Client: The target is a NifB/NifX family molybdenum-iron cluster-binding protein from Bacteroidota: MKIAIAASENHVKSQVDPHFGRCDWYCFFDTDTKQIEFVENTFRHHIEKAGCEAVDFMSGTGINIAIAGRFGSKVVEAFRANKIQMIVPEKAKTIEEIINQIK

The starting nanobody, numbered sequentially, is: QVQLQESGGGLVQAGGSLRLSCAVSGSSLSLYYMGWYRQAPGKQREFVASIFVRGYTGYRDSVKGRFTISRDNAKNTVYLQMNSLKPEDTAVYYCNAIYPPSSPGRFFYQYWGQGTQVTVSS

Predicted structure:
């Protein structure tokens, strides 16, 4: 299972970012291989159509689940259409805490 | 094997212009989320501009209106036109390419060029 987590920095001790579309980084985690990879979120610099390009990118990575403190309405609509589950943690958490809970 | 080769850097006076090129070999650039990053001495590498698969562009706020990213798919090359250059634009500029795979085993592939120096004198 492949998961994208909105991250404030490019390491596992950083916080889950409150905004999926405006975070600085994405952490990608594969629950089967335990692979972790970070990528900078350059979509936040695209004023128009950034949402559709971000969804195309995320769909191309093969994620099943996205995790952030909040999702914008256009992202929610697009992720539902692409069958990507969205999870909002009840409390502030680090990337490492999320990964350890999923085991 | 995908390789990125930057060129077009150099020394320029403030207010001047440069055009950087990034030649892509080993794959078609049209498949990639392409970008330019820069790193000044003692600083972290920072985003400058991107052009995505569908052709939409984005810019760091401090370069918006001065820099233009573009691509020529036939020449397999991405460009950064830099106008109204300022001393704070002095950095090594890096080309970046990201490809999200459709296959199992990887989230995406990421490639970096070797960098090209841009120096803006006052």
């Amino acid at each position: 299972m492949k998961i994208a987590i909105a991250a404030s920095e490019n390491h596992v001790k950083s916080q889950v970012d409150p905004h999926f579309g405006r975070c600085d980084w994405y952490c990608f985690f594969d629950t089967d291989t335990k692979q972790i990879e970070f990528v900078e979120n350059t979509f936040r610099h695209h004023i128009e159509k950034a949402g559709c390009e971000a969804v195309d990118f995320m769909s191309g990575t093969g994620i099943n689940i996205a995790i952030a403190g909040r999702f914008g309405s256009k992202v929610v609509e697009a992720f539902r259409a692409n069958k990507i589950q969205m999870i909002v943690p009840e409390k502030a958490k680090t990337i490492e805490e999320i990964i350890n809970q999923i085991k | 094997q995908v390789q990125l080769q930057e060129s077009g850097g150099g020394l320029v006076q403030a207010g001047g212009s440069l055009r950087l090129s990034c030649a892509v070999s080993g794959s078609s650039l049209s498949l990639y989320y392409m970008g330019w990053y820069r790193q000044a001495p003692g600083k972290q590498r920072e985003f400058v501009a991107s052009i995505f698969v569908r052709g939409y562009t984005g810019y760091r706020d401090s370069v918006k209106g001065r820099f233009t990213i573009s691509r020529d798919n036939a020449k397999n090359t991405v460009y950064l036109q830099m106008n109204s250059l300022k001393p704070e634009d002095t950095a090594v500029y890096y080309c970046n390419a990201i490809y999200p795979p459709s296959s199992p085993g990887r989230f995406f592939y990421q490639y970096w060029g070797q960098g090209t120096q841009v120096t803006v004198s006052s």

Consultant: Every structure here, and every rise, fall or tie in binding, is computed rather than measured.

Client: Does R54K, in CDR2, leave predicted binding unchanged?

Consultant: Yes, essentially. Lysine, like arginine, lies against the target's Glu53 and forms a salt bridge with its Asp56, so either positive side chain seems to serve. Arg54 stays.

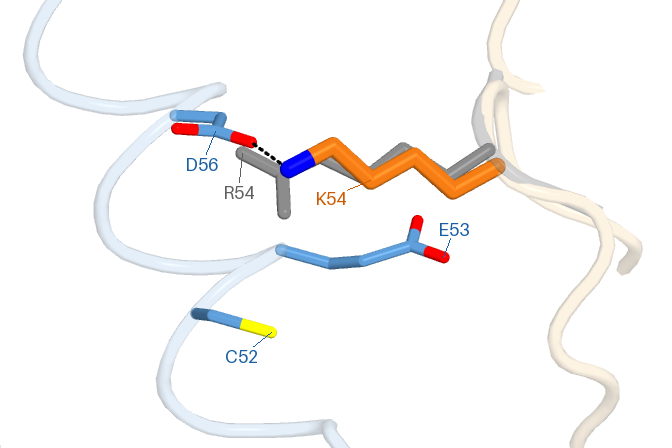
R54K beside target Cys52, Glu53 and Asp56, with the old side chain gray, the new orange and the target's residues blue. Here and below, any dashes link polar atoms that lie close in one sampled model; only those that persist from model to model count as bonds in the text.

Client: How would you categorise Y56L, also in CDR2?

Consultant: Strongly affinity-reducing, by prediction. Tyr56 rests on the target's Lys49 and Glu53, probably using its broad ring to cover their long side chains. With leucine, no reliable binding arrangement emerges, so tyrosine stays.

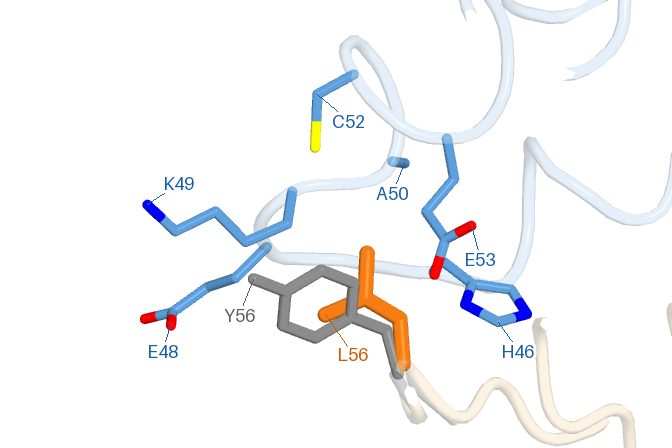
Y56L overlaid on the earlier pose, near target Lys49 and Glu53.

Client: Would G58K, further along CDR2, help or hurt the interaction?

Consultant: It is predicted to hurt badly. Gly58's backbone hydrogen-bonds to the target's His46, an approach that may leave little room for a side chain. The lysine design has no dependable pose and is dropped.

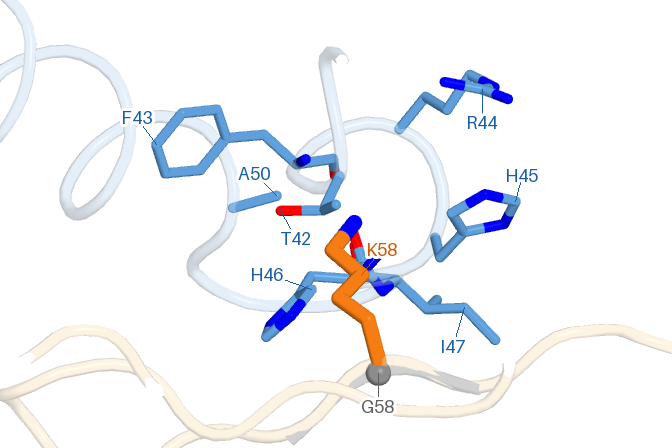
G58K overlaid on the earlier pose, near target His45 and His46.

Client: Is pairing Y33F in CDR1 with F107Y in CDR3 harmful or helpful?

Consultant: Very harmful in the model, so neither is kept. Tyr33 contacts the target's Phe43 and Phe57 and hydrogen-bonds to the latter's backbone. Phe107 nestles among target Lys2, Phe28, Phe29, Asp30 and Gln35. One ring loses a hydroxyl, the other gains one, and the pose becomes uncertain. Neither replacement can be blamed alone.

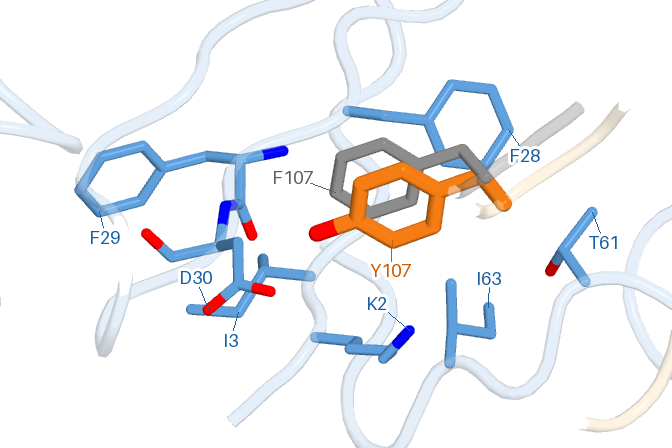
F107Y near target Lys2, Phe28, Phe29 and Asp30.

Client: Give me a call on G58N: keep, cut or indifferent?

Consultant: Cut; predicted binding falls sharply. Asparagine is smaller than lysine and uncharged, yet again no convincing complex forms. Glycine's tiny size or backbone freedom may be what permits the bond to target His46.

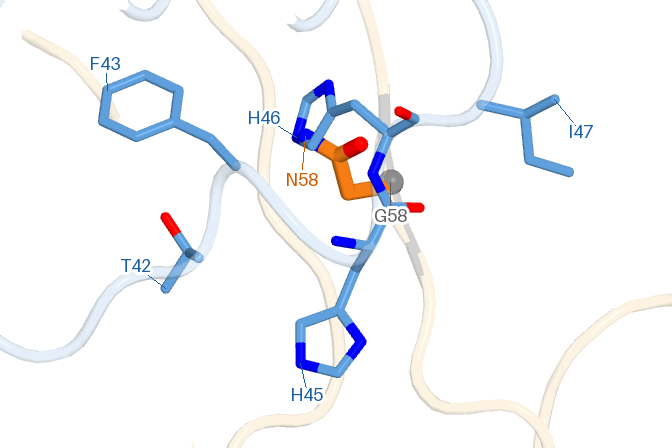
G58N overlaid on the earlier pose, near target His45 and His46.

Client: Does Y56Q leave binding unchanged?

Consultant: No, it is expected to drop steeply. Glutamine offers polar groups but no ring to lay over target Lys49 and Glu53, and it yields no trustworthy pose. Since leucine also fares poorly, Tyr56's aromatic shape probably matters, and it stays.

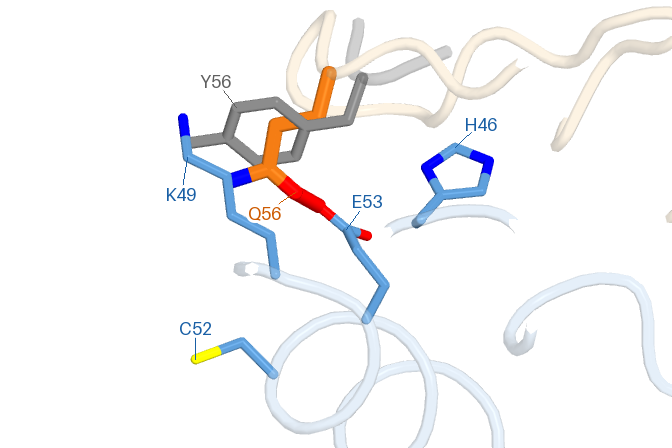
Q56, from Y56Q, near target His46, Lys49 and Glu53.

Client: Which category fits P101L, in CDR3?

Consultant: Affinity-enhancing, by prediction, making this the best design so far. Both proline and leucine only graze the target's Gly60. The gains lie elsewhere: binder Ser102 hydrogen-bonds to target Thr61's backbone, binder Gly105's backbone bonds to target Asp30, and binder Tyr56 reaches target Glu48. Removing proline's constraint may let the loop settle differently.

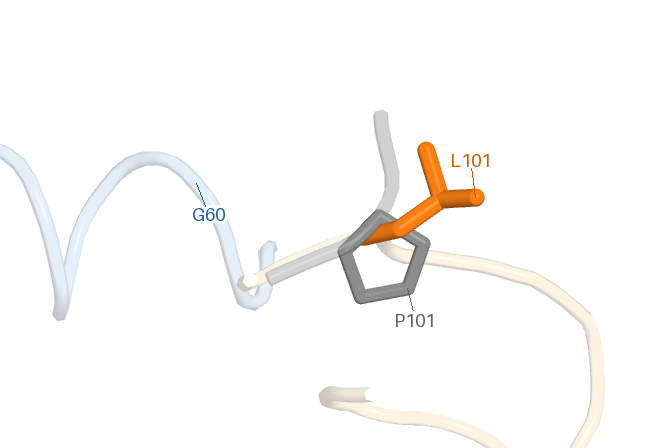
P101L beside target Gly60.

Client: Would F108H, in CDR3, help or hurt?

Consultant: Hurt, and heavily, in the prediction. Phe108 sits against the target's Phe28, Glu37, Val39 and Phe57. Histidine adds a hydrogen bond to Glu37 but loses both phenylalanines, and the binder's Ser102 bond to target Thr61 goes too. A polar bond seems poor compensation on this largely hydrophobic patch, so Phe108 stays.

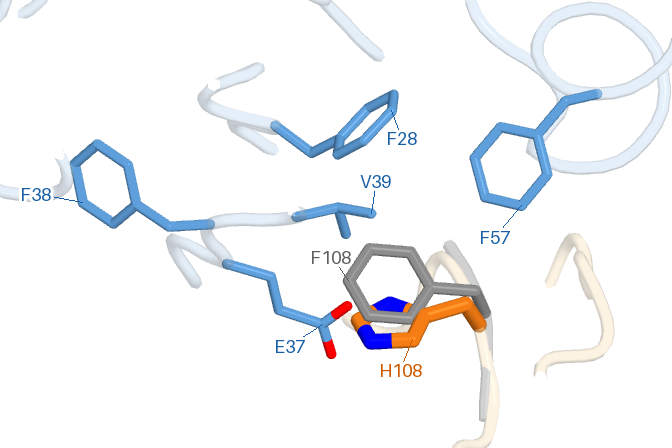
F108H among target Phe28, Glu37, Val39 and Phe57.

Client: Is V53P, in CDR2, together with L101T harmful or helpful?

Consultant: Helpful, as modelled, and both enter the best design so far. Val53 only brushes target Glu53, and proline makes no consistent contact. Thr101 lightly touches target Lys2 and Thr61 as well as Gly60. Binder Ser102 trades its bond to Thr61 for a backbone bond to Lys2, while binder Phe107 shifts from target Thr61 to Gln35. Loop shape may be responsible, but the credit cannot be divided.

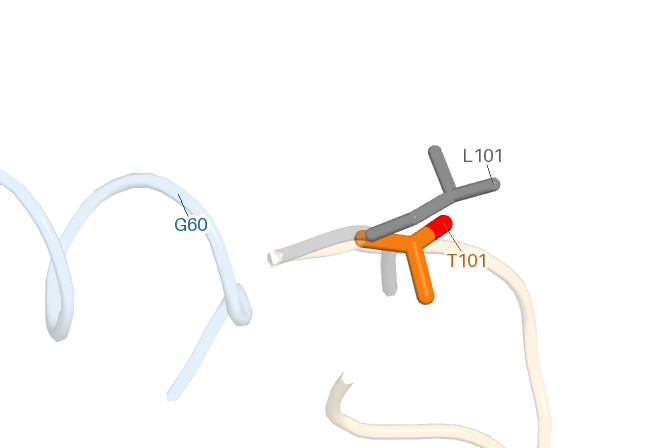
L101T beside target Gly60.

Client: What is your call on F107L?

Consultant: Cut; computed binding is far weaker. Phenylalanine spans target Lys2, Phe28, Phe29, Asp30, Gln35 and Glu37, whereas leucine reaches only Phe28 and Thr61. The binder's Gly105 also loses its bond to Asp30. This site appears to need a large, flat ring.

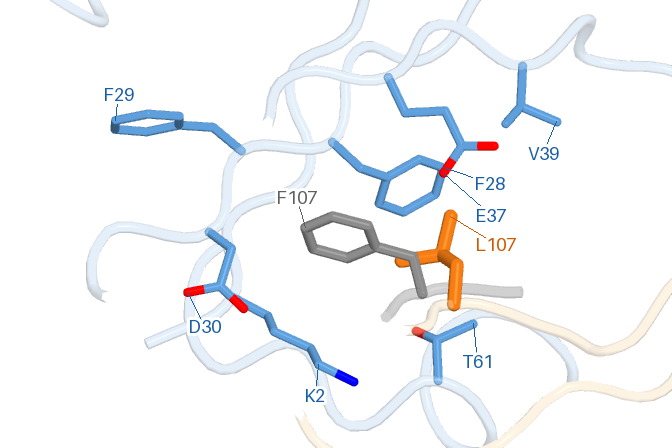
F107L among target Lys2, Phe28, Asp30 and Thr61.

Client: Does F52L, in CDR2, leave binding unchanged?

Consultant: No, predicted binding rises, giving a new best design so far. Leucine gives up phenylalanine's contact with target Thr42 but keeps Phe43, His46 and Glu53. Binder Tyr33 now touches Glu53 and bonds to its backbone, and binder Arg54 reaches target Cys52. The smaller side chain may let its neighbours draw closer.

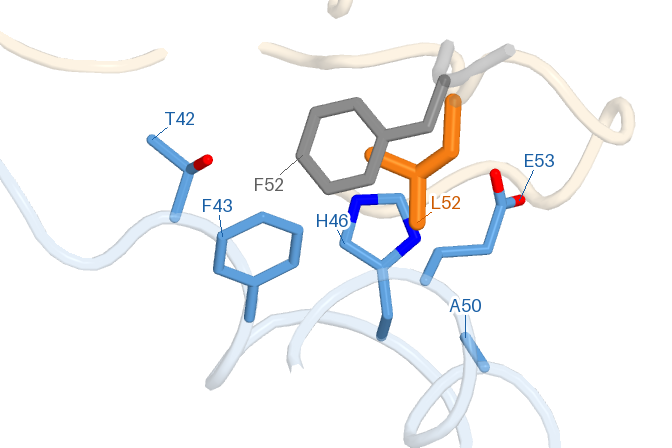
F52L near target Thr42, Phe43, His46 and Glu53.

Client: How would you categorise Y56L combined with F107Y?

Consultant: Affinity-reducing, by prediction, so both are set aside. Tyr56 by now covers target Ile47, Lys49, Ala50 and Glu53, while leucine meets only His46 and Glu53. Tyr107 retains phenylalanine's contacts and adds bonds to the backbones of target Asp30 and Gln35. The Tyr33 and Arg54 contacts gained with Leu52 vanish. Leucine at 56 is the likelier cause given its earlier showing, though this pair cannot prove it.

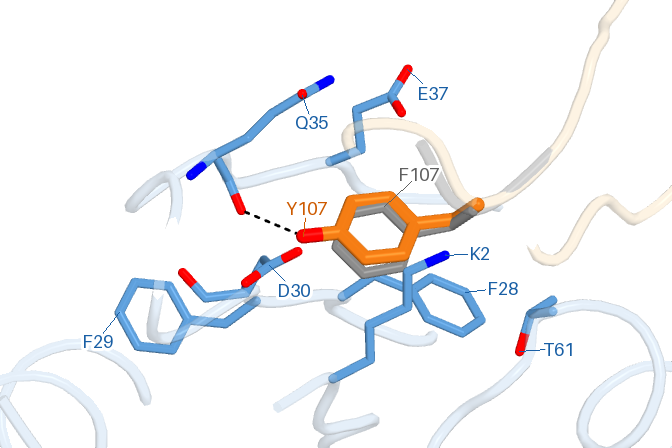
F107Y among target Phe28, Asp30, Gln35 and Glu37.

Client: Would S50R, in CDR2, help or hurt?

Consultant: It is expected to hurt. Ser50 hydrogen-bonds to the target's His46, whereas the much longer arginine bonds to Thr42. Binder Arg54 gains a salt bridge to target Glu53, but the contacts that came with Leu52 are lost. A short side chain seems to fit better, and serine stays.

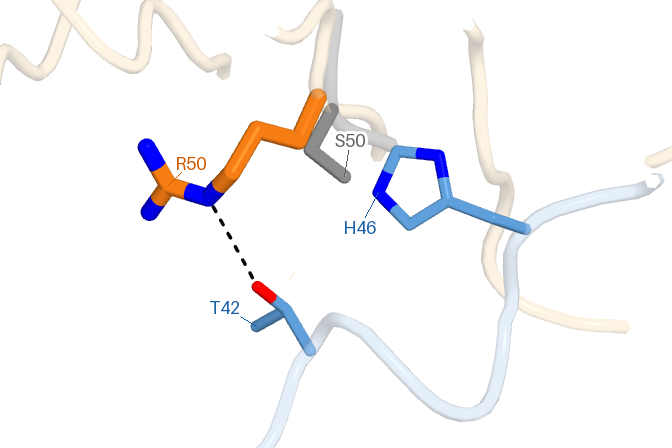
S50R near target Thr42 and His46.

Client: Is L52T harmful or helpful?

Consultant: Neither; it is modelled as roughly neutral. Threonine keeps target Phe43 and Glu53, loses His46 and adds a hydrogen bond to Glu53. The contacts of binder Tyr33 and Arg54 shift much as with S50R, so that shift alone cannot explain either outcome. Leu52 stays.

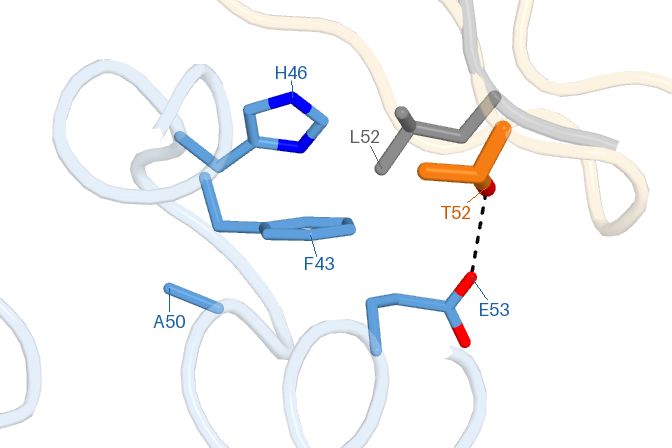
L52T near target Phe43, His46 and Glu53.

Client: Keep, cut or indifferent on I98E with F108Y, both in CDR3?

Consultant: Cut; predicted binding worsens greatly, with no credible pose. Ile98 and Phe108 both lean on the target's Phe57. A charge and a hydroxyl beside that nonpolar ring could each be costly, but their effects cannot be separated.

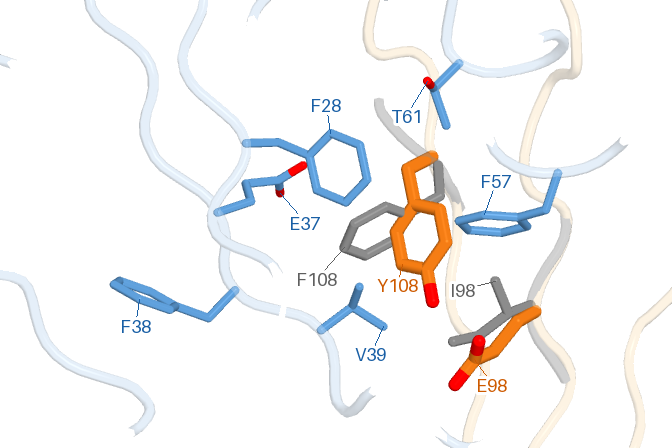
F108Y and I98E overlaid on the earlier pose, near target Phe28, Val39 and Phe57.

Client: Does Y59I, in CDR2, with F108N leave binding unchanged?

Consultant: No, computed binding drops a long way, and neither is kept. Tyrosine and isoleucine at 59 both just skim target His45. Asn108 hydrogen-bonds to target Glu37 but abandons Phe28, Val39 and Phe57. The resemblance to F108H points to position 108, although Y59I may contribute.

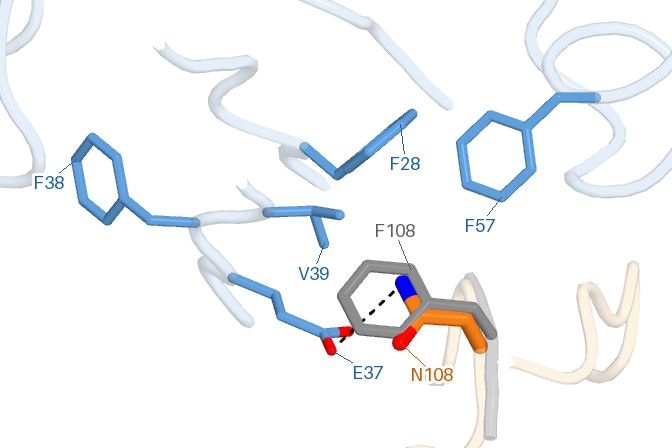
F108N among target Phe28, Glu37, Val39 and Phe57.

Client: Which design is best overall?

Consultant: The one carrying F52L, V53P and P101T, predicted to bind far better than the start, with a confidently modelled interface: QVQLQESGGGLVQAGGSLRLSCAVSGSSLSLYYMGWYRQAPGKQREFVASILPRGYTGYRDSVKGRFTISRDNAKNTVYLQMNSLKPEDTAVYYCNAIYPTSSPGRFFYQYWGQGTQVTVSS

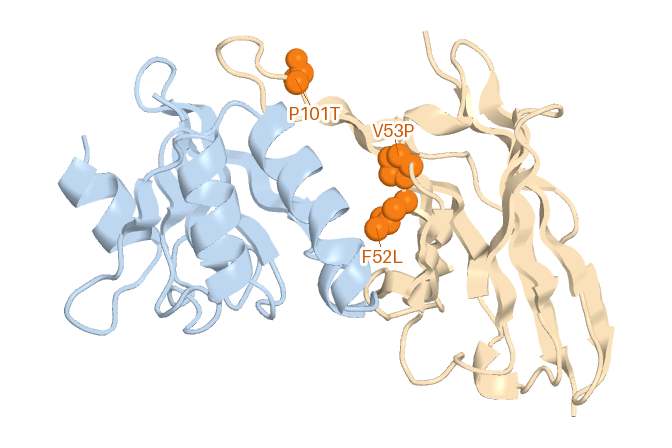
The final complex, with the target pale blue, the binder pale orange and the side chains that differ from the start as orange spheres.

Client: What does this target want from a binder?

Consultant: The predictions favor aromatic rings at three binder positions: Phe107 on the target's strands around Phe28, Phe108 across its Phe28, Val39 and Phe57, and Tyr56 over its Lys49 and Glu53. Binder Tyr33, Ile98 and Pro100 also gather around target Phe57, though none is changed alone.

Near target His46, they favor compact binder residues: Gly58, Ser50, and leucine or threonine at 52. Binder position 54 takes arginine or lysine opposite target Asp56. At binder position 101, they prefer leaving proline behind, and the final loop makes backbone hydrogen bonds with target Lys2, Asp30 and Gly60.

They argue against adding a side chain at binder position 58, placing a long one at 50, or giving up the rings at 56 and 107. At 108, avoid trading hydrophobic contact for a hydrogen bond.